# Fitting an antibody to a mixed polar and hydrophobic site on a HicB antitoxin

A surface that mixes hydrophobic side chains with charged ones asks two things of a binder. It must cover the nonpolar groups closely, and it must offer partners to any polar groups that it screens from water. The target here, a type II toxin-antitoxin system HicB family antitoxin from Pleurocapsales, poses this problem across a helix rich in glutamate and aliphatic residues, together with the neighbouring strands and loops. The binder is an antibody Fv. Nothing here rests on a binding experiment: structures and outcomes alike are computed.

Target sequence: MDSLKYKIVIQWSNEDNCFLVSLPDFADEQQWVTHGETYQEALENAIEVMDILVEIYQEKGKALPVANTLYNSVA

Starting design: VH: EVKLLESGPGLVQPSQTLSLTCTVSGFSLTDNGVSWVRQPPGKGLEWIAAIGIKGNKPYNSALKSRLSINRDTSKSQVFLKMNSLQTEDTAIYFCTRYSFRDPYSYWGPGTMVTVSS VL: DIQMTQSPPSLSASLGDKVTITCQASQDALWLLAWYQQKPGKAPRQLIRYADDLALGTPSRFSGSGSGRDFSFSISNVASEDIASYYCLQFLPYQTFGAGTKLEIK

Here is the predicted structure of the unmutated complex.
Amino acid sequence: MDSLKYKIVIQWSNEDNCFLVSLPDFADEQQWVTHGETYQEALENAIEVMDILVEIYQEKGKALPVANTLYNSVA
Amino acid sequence: EVKLLESGPGLVQPSQTLSLTCTVSGFSLTDNGVSWVRQPPGKGLEWIAAIGIKGNKPYNSALKSRLSINRDTSKSQVFLKMNSLQTEDTAIYFCTRYSFRDPYSYWGPGTMVTVSS
Amino acid sequence: DIQMTQSPPSLSASLGDKVTITCQASQDALWLLAWYQQKPGKAPRQLIRYADDLALGTPSRFSGSGSGRDFSFSISNVASEDIASYYCLQFLPYQTFGAGTKLEIK
């Protein structure tokens, strides 16, 4: 699959002693979907979850979220 | 064929440390993670801890201070330790294979751990 | 952490009935919810993943639905082999089981 352009948030959690990941184009920014012990692991896990979510949207016939990119909506 | 098998002490006394081993075959620990799930008699399933393909170690927050999970990928084994056992820790302990794409479709038969004086 | 509220805790049905079990998540779980069957003395068996995808070998009389925070699991034409406990599982970012539903046949 070509690289997706969705937003990934990676944030350290002192409580969990790891990085938490959210995908704000799919759900609320504070809704964590995966984690990792390093930035690289968190990013790899985020891409895995993102790829699976895209597959699920397609299998269910739902339109994918529109990526909220910089300069996306200037008229 | 994917298989997981738990082994443990059976009977332990309060305040002791539980040591459990999950031996896996049919997959590599670098390709799939393993989780531990317990079930007290007559009660529901409770996730305890996991170890991922990169060696990351998430723990159930309520139990985290007493838990340690480790693995030996060359021996296809995952180890769980739980300190300061109490009678409430009496349960069947299962190990199960985890990946995000296919969560918990393969389980061991479980091993009973009884915490009693 | 996402909390799962599973209802009902127990359920009594006649053979041939349709039964429905629900799980409500405290936060959006998307479609990332699975359902498990556990017969006494056995390990759990996955029946459904991604809210509504039947696992291999799951009879078609089992079904799941929902997304977001509200999920349902149904058995059509309940049979005697369906006597078991049923659990939902969410896995964002960590794993949380529902409390379980014990199904009995009267």

Numbering runs sequentially along each chain and follows no antibody scheme. Antibody residues are labelled heavy-chain or light-chain, and numbered residues without a label belong to the target. Each mutant is built on, and compared with, the best design so far.

In the starting model, CDR-H2 meets the acidic beginning of the helix, while CDR-H3, CDR-L1 and CDR-L2 cover the stretch from Val49 to Lys60. CDR-L3 lies along Trp32 to His35 and reaches Asp16.

## 1. Light-chain A29G, L92Y and Y94H

Light-chain A29G, L92Y and Y94H together give a far poorer predicted binder. Before the swaps, light-chain Leu92 rests on Val33, light-chain Tyr94 lies against His35 and hydrogen-bonds to Asp16, and light-chain Ala29 has no lasting contact. The mutant cannot be placed reliably on the target. Crowding at the strand, a lost hydrogen bond and a looser CDR-L1 are all possible causes.

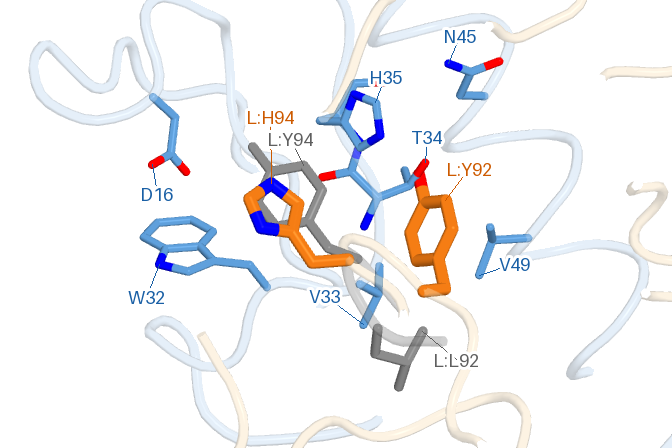
Light-chain L92Y and Y94H, overlaid on the earlier pose near Asp16, Val33 and His35, with old side chains gray, new ones orange and target residues blue. Here and below, any dashes link polar atoms that lie close in one sampled model; only those that persist from model to model count as bonds in the text.

## 2. Light-chain L30F

The CDR-L1 swap light-chain L30F is predicted to be neutral. The leucine touches Leu53, and phenylalanine keeps this contact while extending to Phe26 and Ala27. However, light-chain Leu32 leaves Leu53 and heavy-chain Lys57 loses its backbone hydrogen bond to Glu37, which may cancel the extra burial.

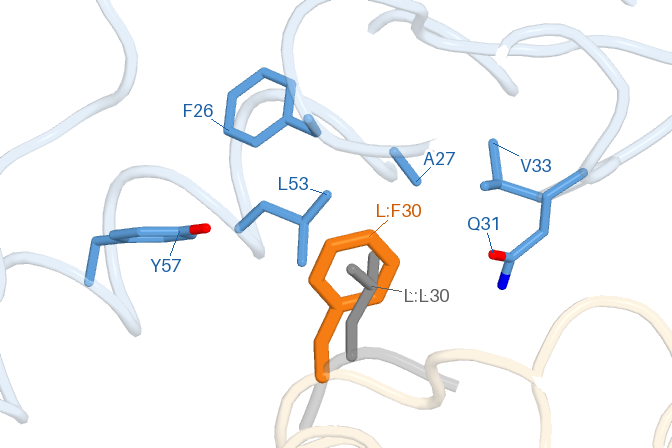
Light-chain L30F beside Phe26, Ala27 and Leu53.

## 3. Heavy-chain F100L with light-chain L92V and Y94N

Combining heavy-chain F100L with light-chain L92V and Y94N is predicted to be strongly deleterious. Heavy-chain Phe100 originally covers Val49 and Ile52, while the light-chain pair meets Val33, Asp16 and His35. No dependable binding geometry emerges for the mutant. Every swap shrinks a contacting side chain, so packing plausibly suffers on helix and strand at once.

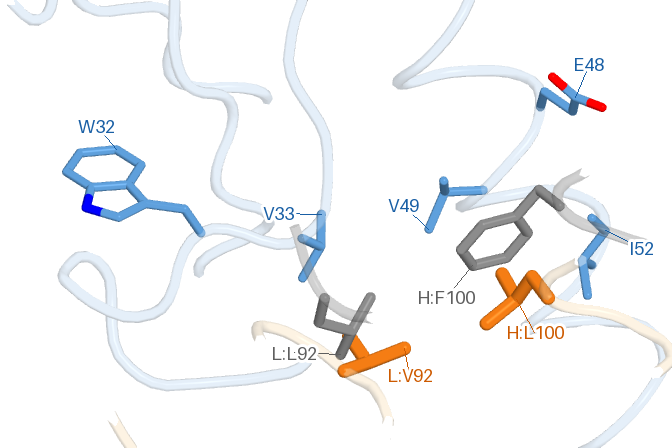
Heavy-chain F100L and light-chain L92V with Val33, Val49 and Ile52.

## 4. Heavy-chain G55Y and N56Y with light-chain D28T and Y50P

A mutant carrying heavy-chain G55Y and N56Y with light-chain D28T and Y50P is neither a better nor a poorer predicted binder. The antibody shifts, setting heavy-chain Tyr55 against Glu41 and Glu44 and heavy-chain Tyr56 against His35, each with a backbone hydrogen bond to Asn45. Meanwhile, light-chain Thr28 only grazes its former partner Gln31, and light-chain Pro50 gives up Ile52 and Ile56. Gains on one chain seem to balance losses on the other.

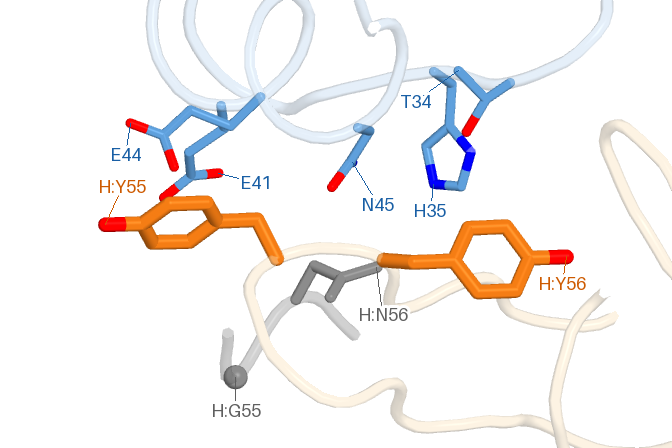
Heavy-chain G55Y and N56Y near His35, Glu41, Glu44 and Asn45, with the old binder overlaid on the new pose.

## 5. Light-chain Y50I, F91P and P93I

Taken together, light-chain Y50I, F91P and P93I are predicted to be neutral. Light-chain Ile93 adds Val33 and His35 to the proline's contacts, light-chain Ile50 trades Ile52 and Ile56 for Lys60, and light-chain Pro91 makes no persistent contact. Salt bridges form elsewhere to Asp16 and Glu59, but CDR-H2 loses packing against Glu37 and Glu41, suggesting that the interface is merely redistributed.

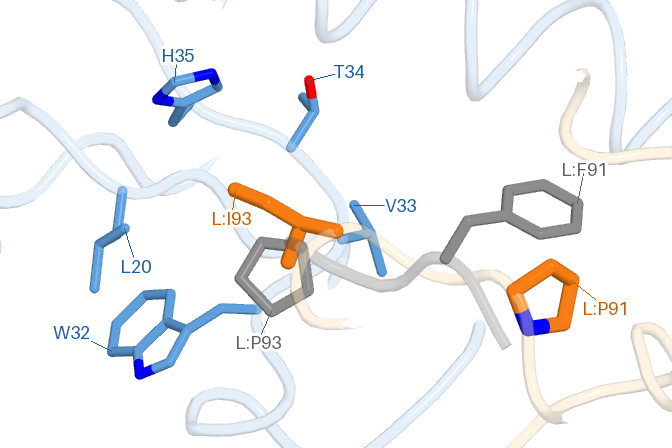
Light-chain P93I and F91P with Trp32, Val33, Thr34 and His35.

## 6. Heavy-chain G52L with light-chain L30H and W31D

Heavy-chain G52L with light-chain L30H and W31D yields a poorer predicted binder. Light-chain Trp31 spans Ile56, Tyr57, Lys60 and Lys62 at the end of the helix. Aspartate forms salt bridges with both lysines but no longer packs against Tyr57 or Lys62, and exposed ion pairs may be weak compensation for a broad ring. The other swaps could also contribute, as light-chain His30 adds Phe26 and heavy-chain Leu52 brushes His35.

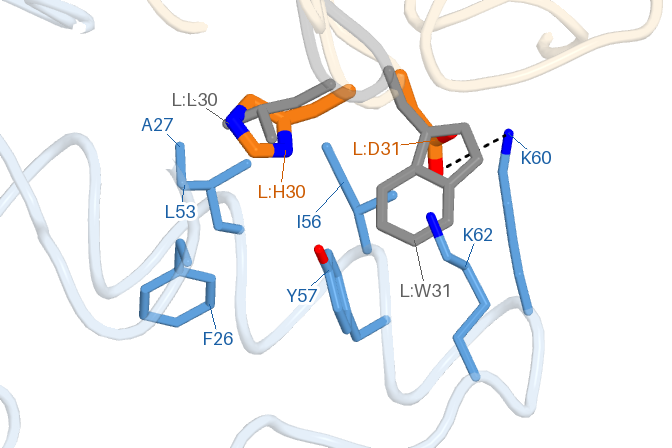
Light-chain W31D and L30H among Phe26, Leu53, Tyr57, Lys60 and Lys62.

## 7. Light-chain L30G

On its own, light-chain L30G is predicted to be highly deleterious. Glycine removes the side chain that rests on Leu53, and the model no longer settles on a trustworthy complex. Since phenylalanine is tolerated here, the position probably needs bulk against the helix, although glycine may also make CDR-L1 too flexible.

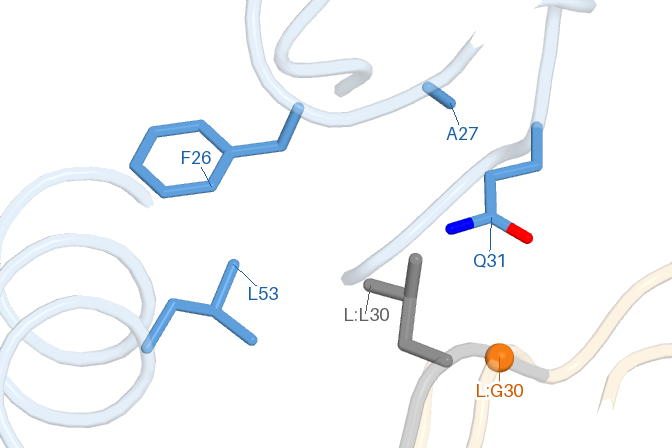
Light-chain L30G near Phe26, Ala27, Gln31 and Leu53.

## 8. Light-chain F91I

With light-chain F91I, the antibody is a better predicted binder, and it replaces the starting design as the best design so far. Both side chains only skim Val33, so direct contacts do not explain the gain. Light-chain Leu32 now reaches Ile56, which hints that this CDR-L3 swap lets the neighbouring loop settle differently.

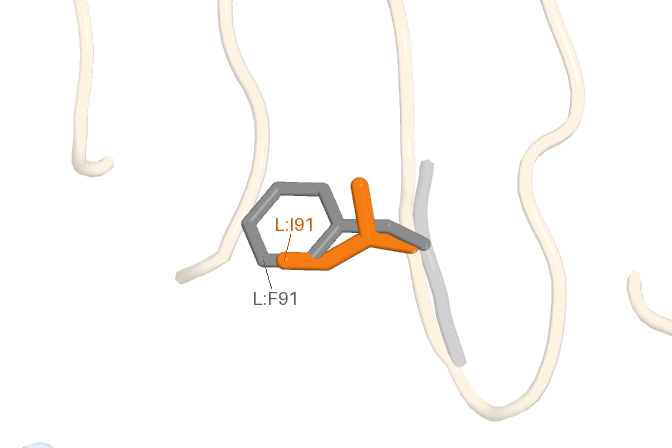
Light-chain F91I, with no target residue near enough to be drawn.

## 9. Heavy-chain N56H with light-chain L30H and Y94R

Adding heavy-chain N56H and light-chain L30H and Y94R produces a much poorer predicted binder. The replaced residues engage separate regions: heavy-chain Asn56 meets Glu37 and Glu41, light-chain Leu30 meets Ala27 and Leu53, and light-chain Tyr94 meets Asp16 and His35. The mutant's placement is too uncertain to show new contacts. A long, charged arginine may fit the tyrosine's site badly, but its effect is not isolated.

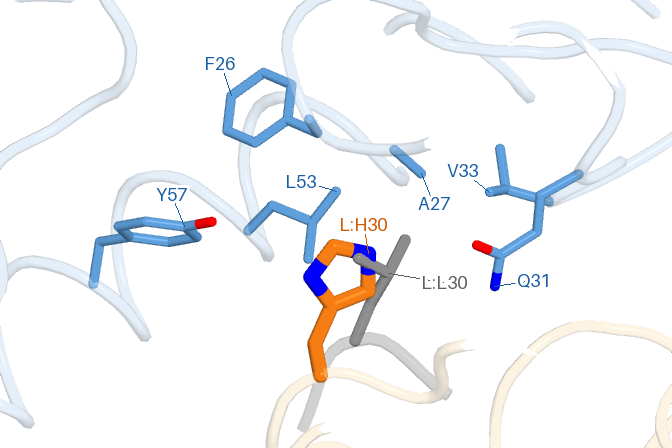
Light-chain L30H with Phe26, Ala27, Leu53 and Tyr57.

## 10. Heavy-chain N56H and P58F with light-chain Y50T

The set of heavy-chain N56H and P58F with light-chain Y50T is predicted to be beneficial, and all three swaps are carried forward. Where asparagine hydrogen-bonds to Glu41, heavy-chain His56 bonds to Glu44 and Asn45 while still lying against Glu41. Heavy-chain Phe58 keeps the proline's contact with His35 and adds Asn45. Light-chain Thr50 preserves the tyrosine's current contacts with Ile56 and Lys60.

A closer fit of CDR-H2 between helix and strand is a likely explanation, even though heavy-chain Lys54 loses its salt bridge to Glu44. No single swap can be credited.

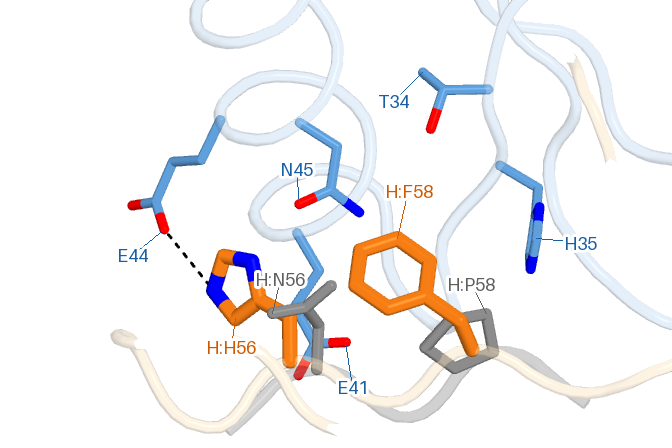
Heavy-chain N56H and P58F near His35, Glu41, Glu44 and Asn45, with the old binder overlaid on the new pose.

## 11. Light-chain W31Y, L32R and Y94G

The mutant with light-chain W31Y, L32R and Y94G is a poorer predicted binder. Light-chain Tyr31 retains the tryptophan's partners, and light-chain Arg32 extends beyond Ile56 to Ile52 and Leu53. Light-chain Gly94, however, abandons Asp16 and His35. That loss, or the cost of laying a charge on an aliphatic patch, could account for the result.

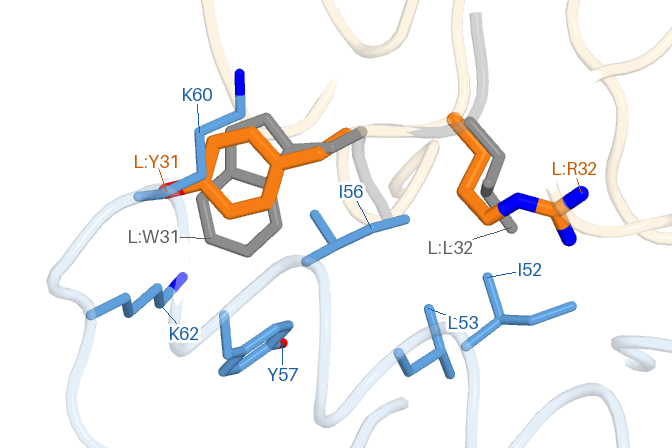
Light-chain W31Y and L32R against Ile52, Leu53, Ile56, Tyr57 and Lys60.

## 12. Heavy-chain F58N and Y59L with light-chain D52E and Y94D

Heavy-chain F58N and Y59L, joined by light-chain D52E and Y94D, are predicted to be neutral. Heavy-chain Asn58 and light-chain Asp94 each replace ring packing with a hydrogen bond to His35. Heavy-chain Leu59 lets go of Glu37, while light-chain Glu52 maintains the salt bridge to Lys60. His35 thus appears to accept polar partners as well as aromatic ones.

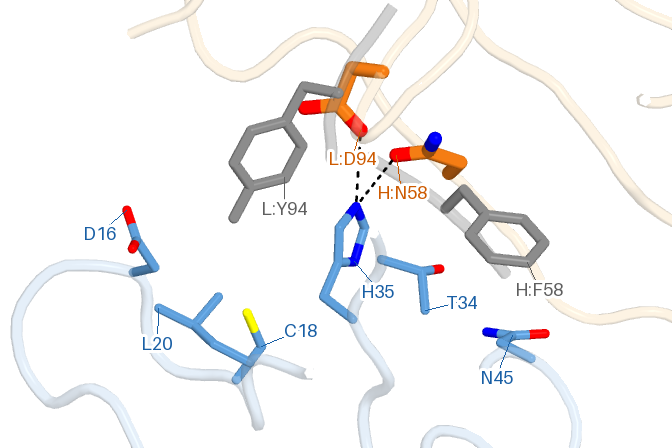
Light-chain Y94D and heavy-chain F58N around Asp16, His35 and Asn45.

## 13. Light-chain W31P, T50R and Y94F

Introducing light-chain W31P, T50R and Y94F is predicted to be deleterious. Proline reduces the tryptophan's broad contact to a faint touch on Lys60. Light-chain Arg50 gains a salt bridge to Glu59, and light-chain Phe94 reaches Cys18 and Leu20 but lacks the hydrogen bond to Asp16. Uncovering the end of the helix may outweigh these gains, much as suspected in mutant 6.

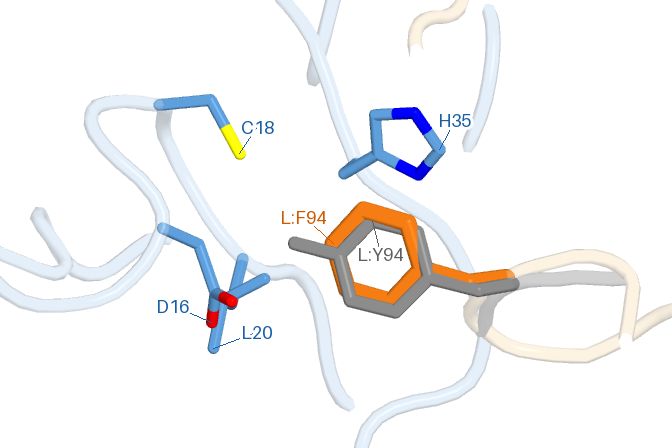
Light-chain Y94F beside Asp16, Cys18, Leu20 and His35.

## 14. Light-chain L92M

Light-chain L92M leaves predicted binding essentially unchanged. Methionine sits on Val33 as leucine does, consistent with a site suited to a medium-sized nonpolar group. Elsewhere, heavy-chain Tyr59 gains a backbone hydrogen bond to His35, while some packing against Glu48 and Ile56 is lost.

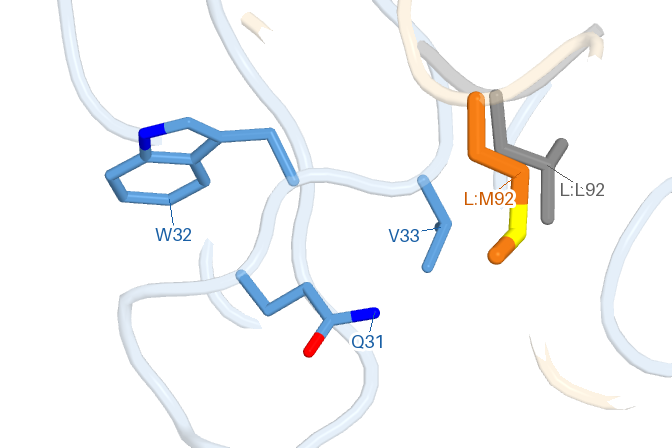
Light-chain L92M next to Gln31, Trp32 and Val33.

## 15. Heavy-chain F58H

In CDR-H2, heavy-chain F58H is predicted to be neutral. The imidazole stays against His35 and adds a hydrogen bond to it, but no longer reaches Asn45. Neighbouring heavy-chain residues also lose packing against Glu37 and Asp16, perhaps offsetting the new bond.

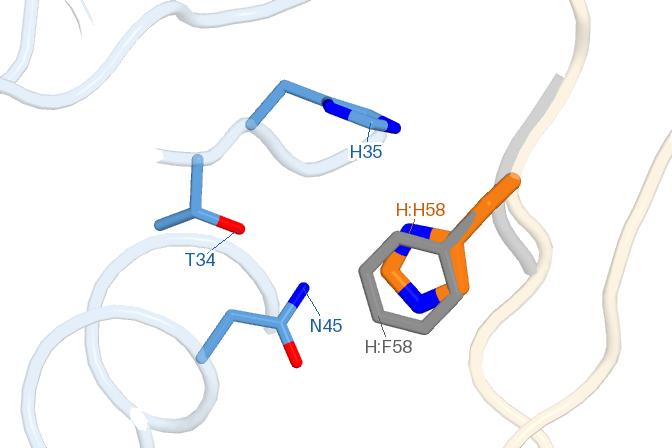
Heavy-chain F58H with Thr34, His35 and Asn45.

## 16. Heavy-chain P103A with light-chain L30H, L32I and D53T

Heavy-chain P103A with light-chain L30H, L32I and D53T gives a better predicted binder, which becomes the best design so far. Light-chain His30 keeps Leu53, exchanges Ala27 for Phe26 and hydrogen-bonds to Tyr57. Light-chain Thr53 removes a negative charge close to Glu59. Light-chain Ile32 stays on Ile56, and heavy-chain residue 103 has no stable target contact in either form.

The new hydrogen bond and the relief of repulsion are both plausible contributors. The same histidine occurs in the poorer mutants 6 and 9, so the accompanying swaps evidently matter.

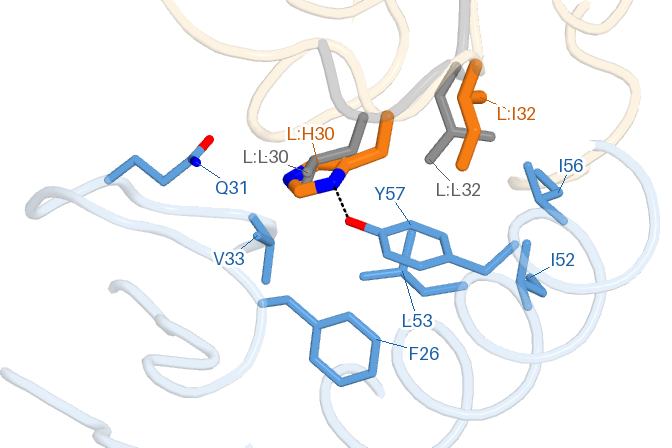
Light-chain L30H and L32I among Phe26, Leu53, Ile56 and Tyr57.

## 17. Heavy-chain F100W

The CDR-H3 swap heavy-chain F100W is predicted to be neutral. Tryptophan covers Glu48, Val49 and Ile52 just as phenylalanine does. Glu48 gains a hydrogen bond from it and a salt bridge from heavy-chain Lys54, but these may do little more than replace the carboxylate's bonds to water.

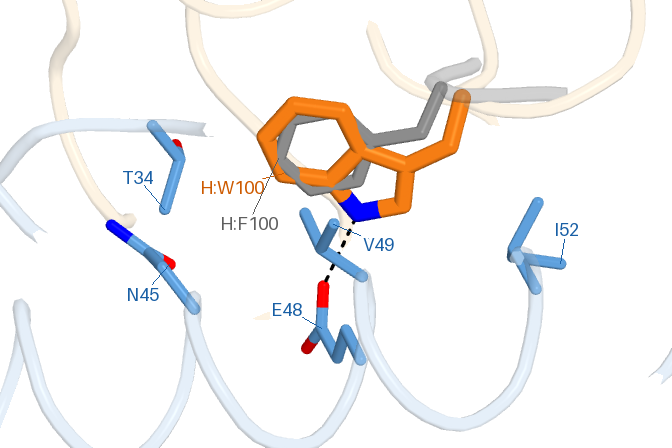
Heavy-chain F100W against Glu48, Val49 and Ile52.

## 18. Heavy-chain F100W with light-chain P93D and Y94R

When heavy-chain F100W comes with light-chain P93D and Y94R, the mutant is a poorer predicted binder. Light-chain Asp93 hydrogen-bonds to Thr34 and His35 but gives up the proline's packing against Trp32 and Val33. Light-chain Arg94 keeps His35 while losing Asp16 and Leu20, and the tryptophan slides along the helix to Ile52, Glu55 and Ile56. Because the heavy-chain swap alone is neutral, the CDR-L3 pair is probably responsible, either directly or by displacing the tryptophan.

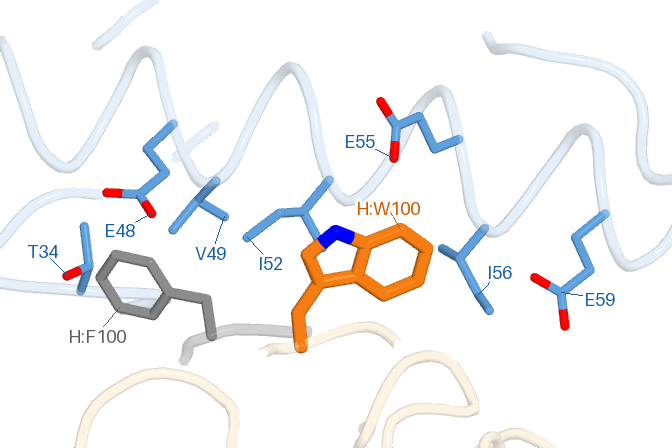
Heavy-chain F100W with Glu48, Val49, Ile52, Glu55 and Ile56.

## The resulting design and what the target favors

Mutant 16 is the best design overall and a far better predicted binder than the start, with a confidently modelled interface. It carries heavy-chain N56H, P58F and P103A, and light-chain L30H, L32I, Y50T, D53T and F91I.

Final design: VH: EVKLLESGPGLVQPSQTLSLTCTVSGFSLTDNGVSWVRQPPGKGLEWIAAIGIKGHKFYNSALKSRLSINRDTSKSQVFLKMNSLQTEDTAIYFCTRYSFRDAYSYWGPGTMVTVSS VL: DIQMTQSPPSLSASLGDKVTITCQASQDAHWILAWYQQKPGKAPRQLIRTADTLALGTPSRFSGSGSGRDFSFSISNVASEDIASYYCLQILPYQTFGAGTKLEIK

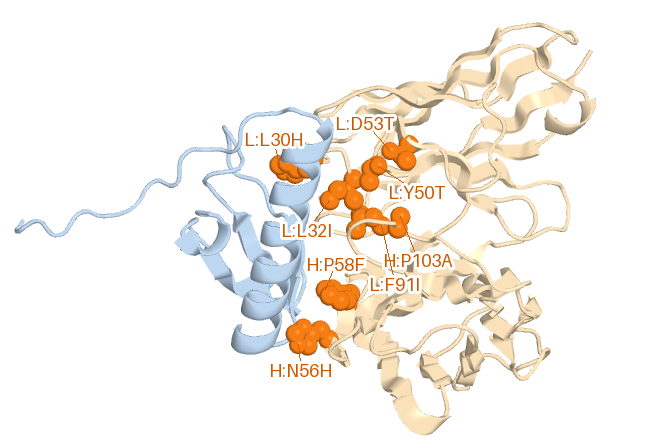
The whole final complex, with the target pale blue, the binder pale orange and side chains that differ from the start shown as orange spheres.

The predictions favor continuous cover of the helix's hydrophobic face. This means an aromatic ring at heavy-chain 100 over Val49 and Ile52, an aliphatic residue at light-chain 32, and a broad ring at light-chain 31 against Ile56 and Tyr57. Light-chain 30 needs enough bulk to reach Leu53, and histidine there can also bond to Tyr57. Along the strand, the models favor leucine or methionine at light-chain 92 and nonpolar packing at light-chain 93. Isoleucine is preferred to phenylalanine at light-chain 91, despite hardly meeting the target.

Around this core, the predictions favor matched polar groups: histidine at heavy-chain 56 for Glu44 and Asn45, an acid at light-chain 52 for Lys60, and an uncharged residue at light-chain 53 beside Glu59. His35 accepts a ring or a short hydrogen-bonding side chain from heavy-chain 58 and light-chain 94, where tyrosine also reaches Asp16.

The clearest change to avoid is glycine at light-chain 30. Poorer predicted binding also accompanies small residues at light-chain 31, arginine at light-chain 32 or 94, and simultaneous replacement of light-chain 92 and 94. These warnings, like most of the polar preferences, rest on combined swaps and are correspondingly less certain.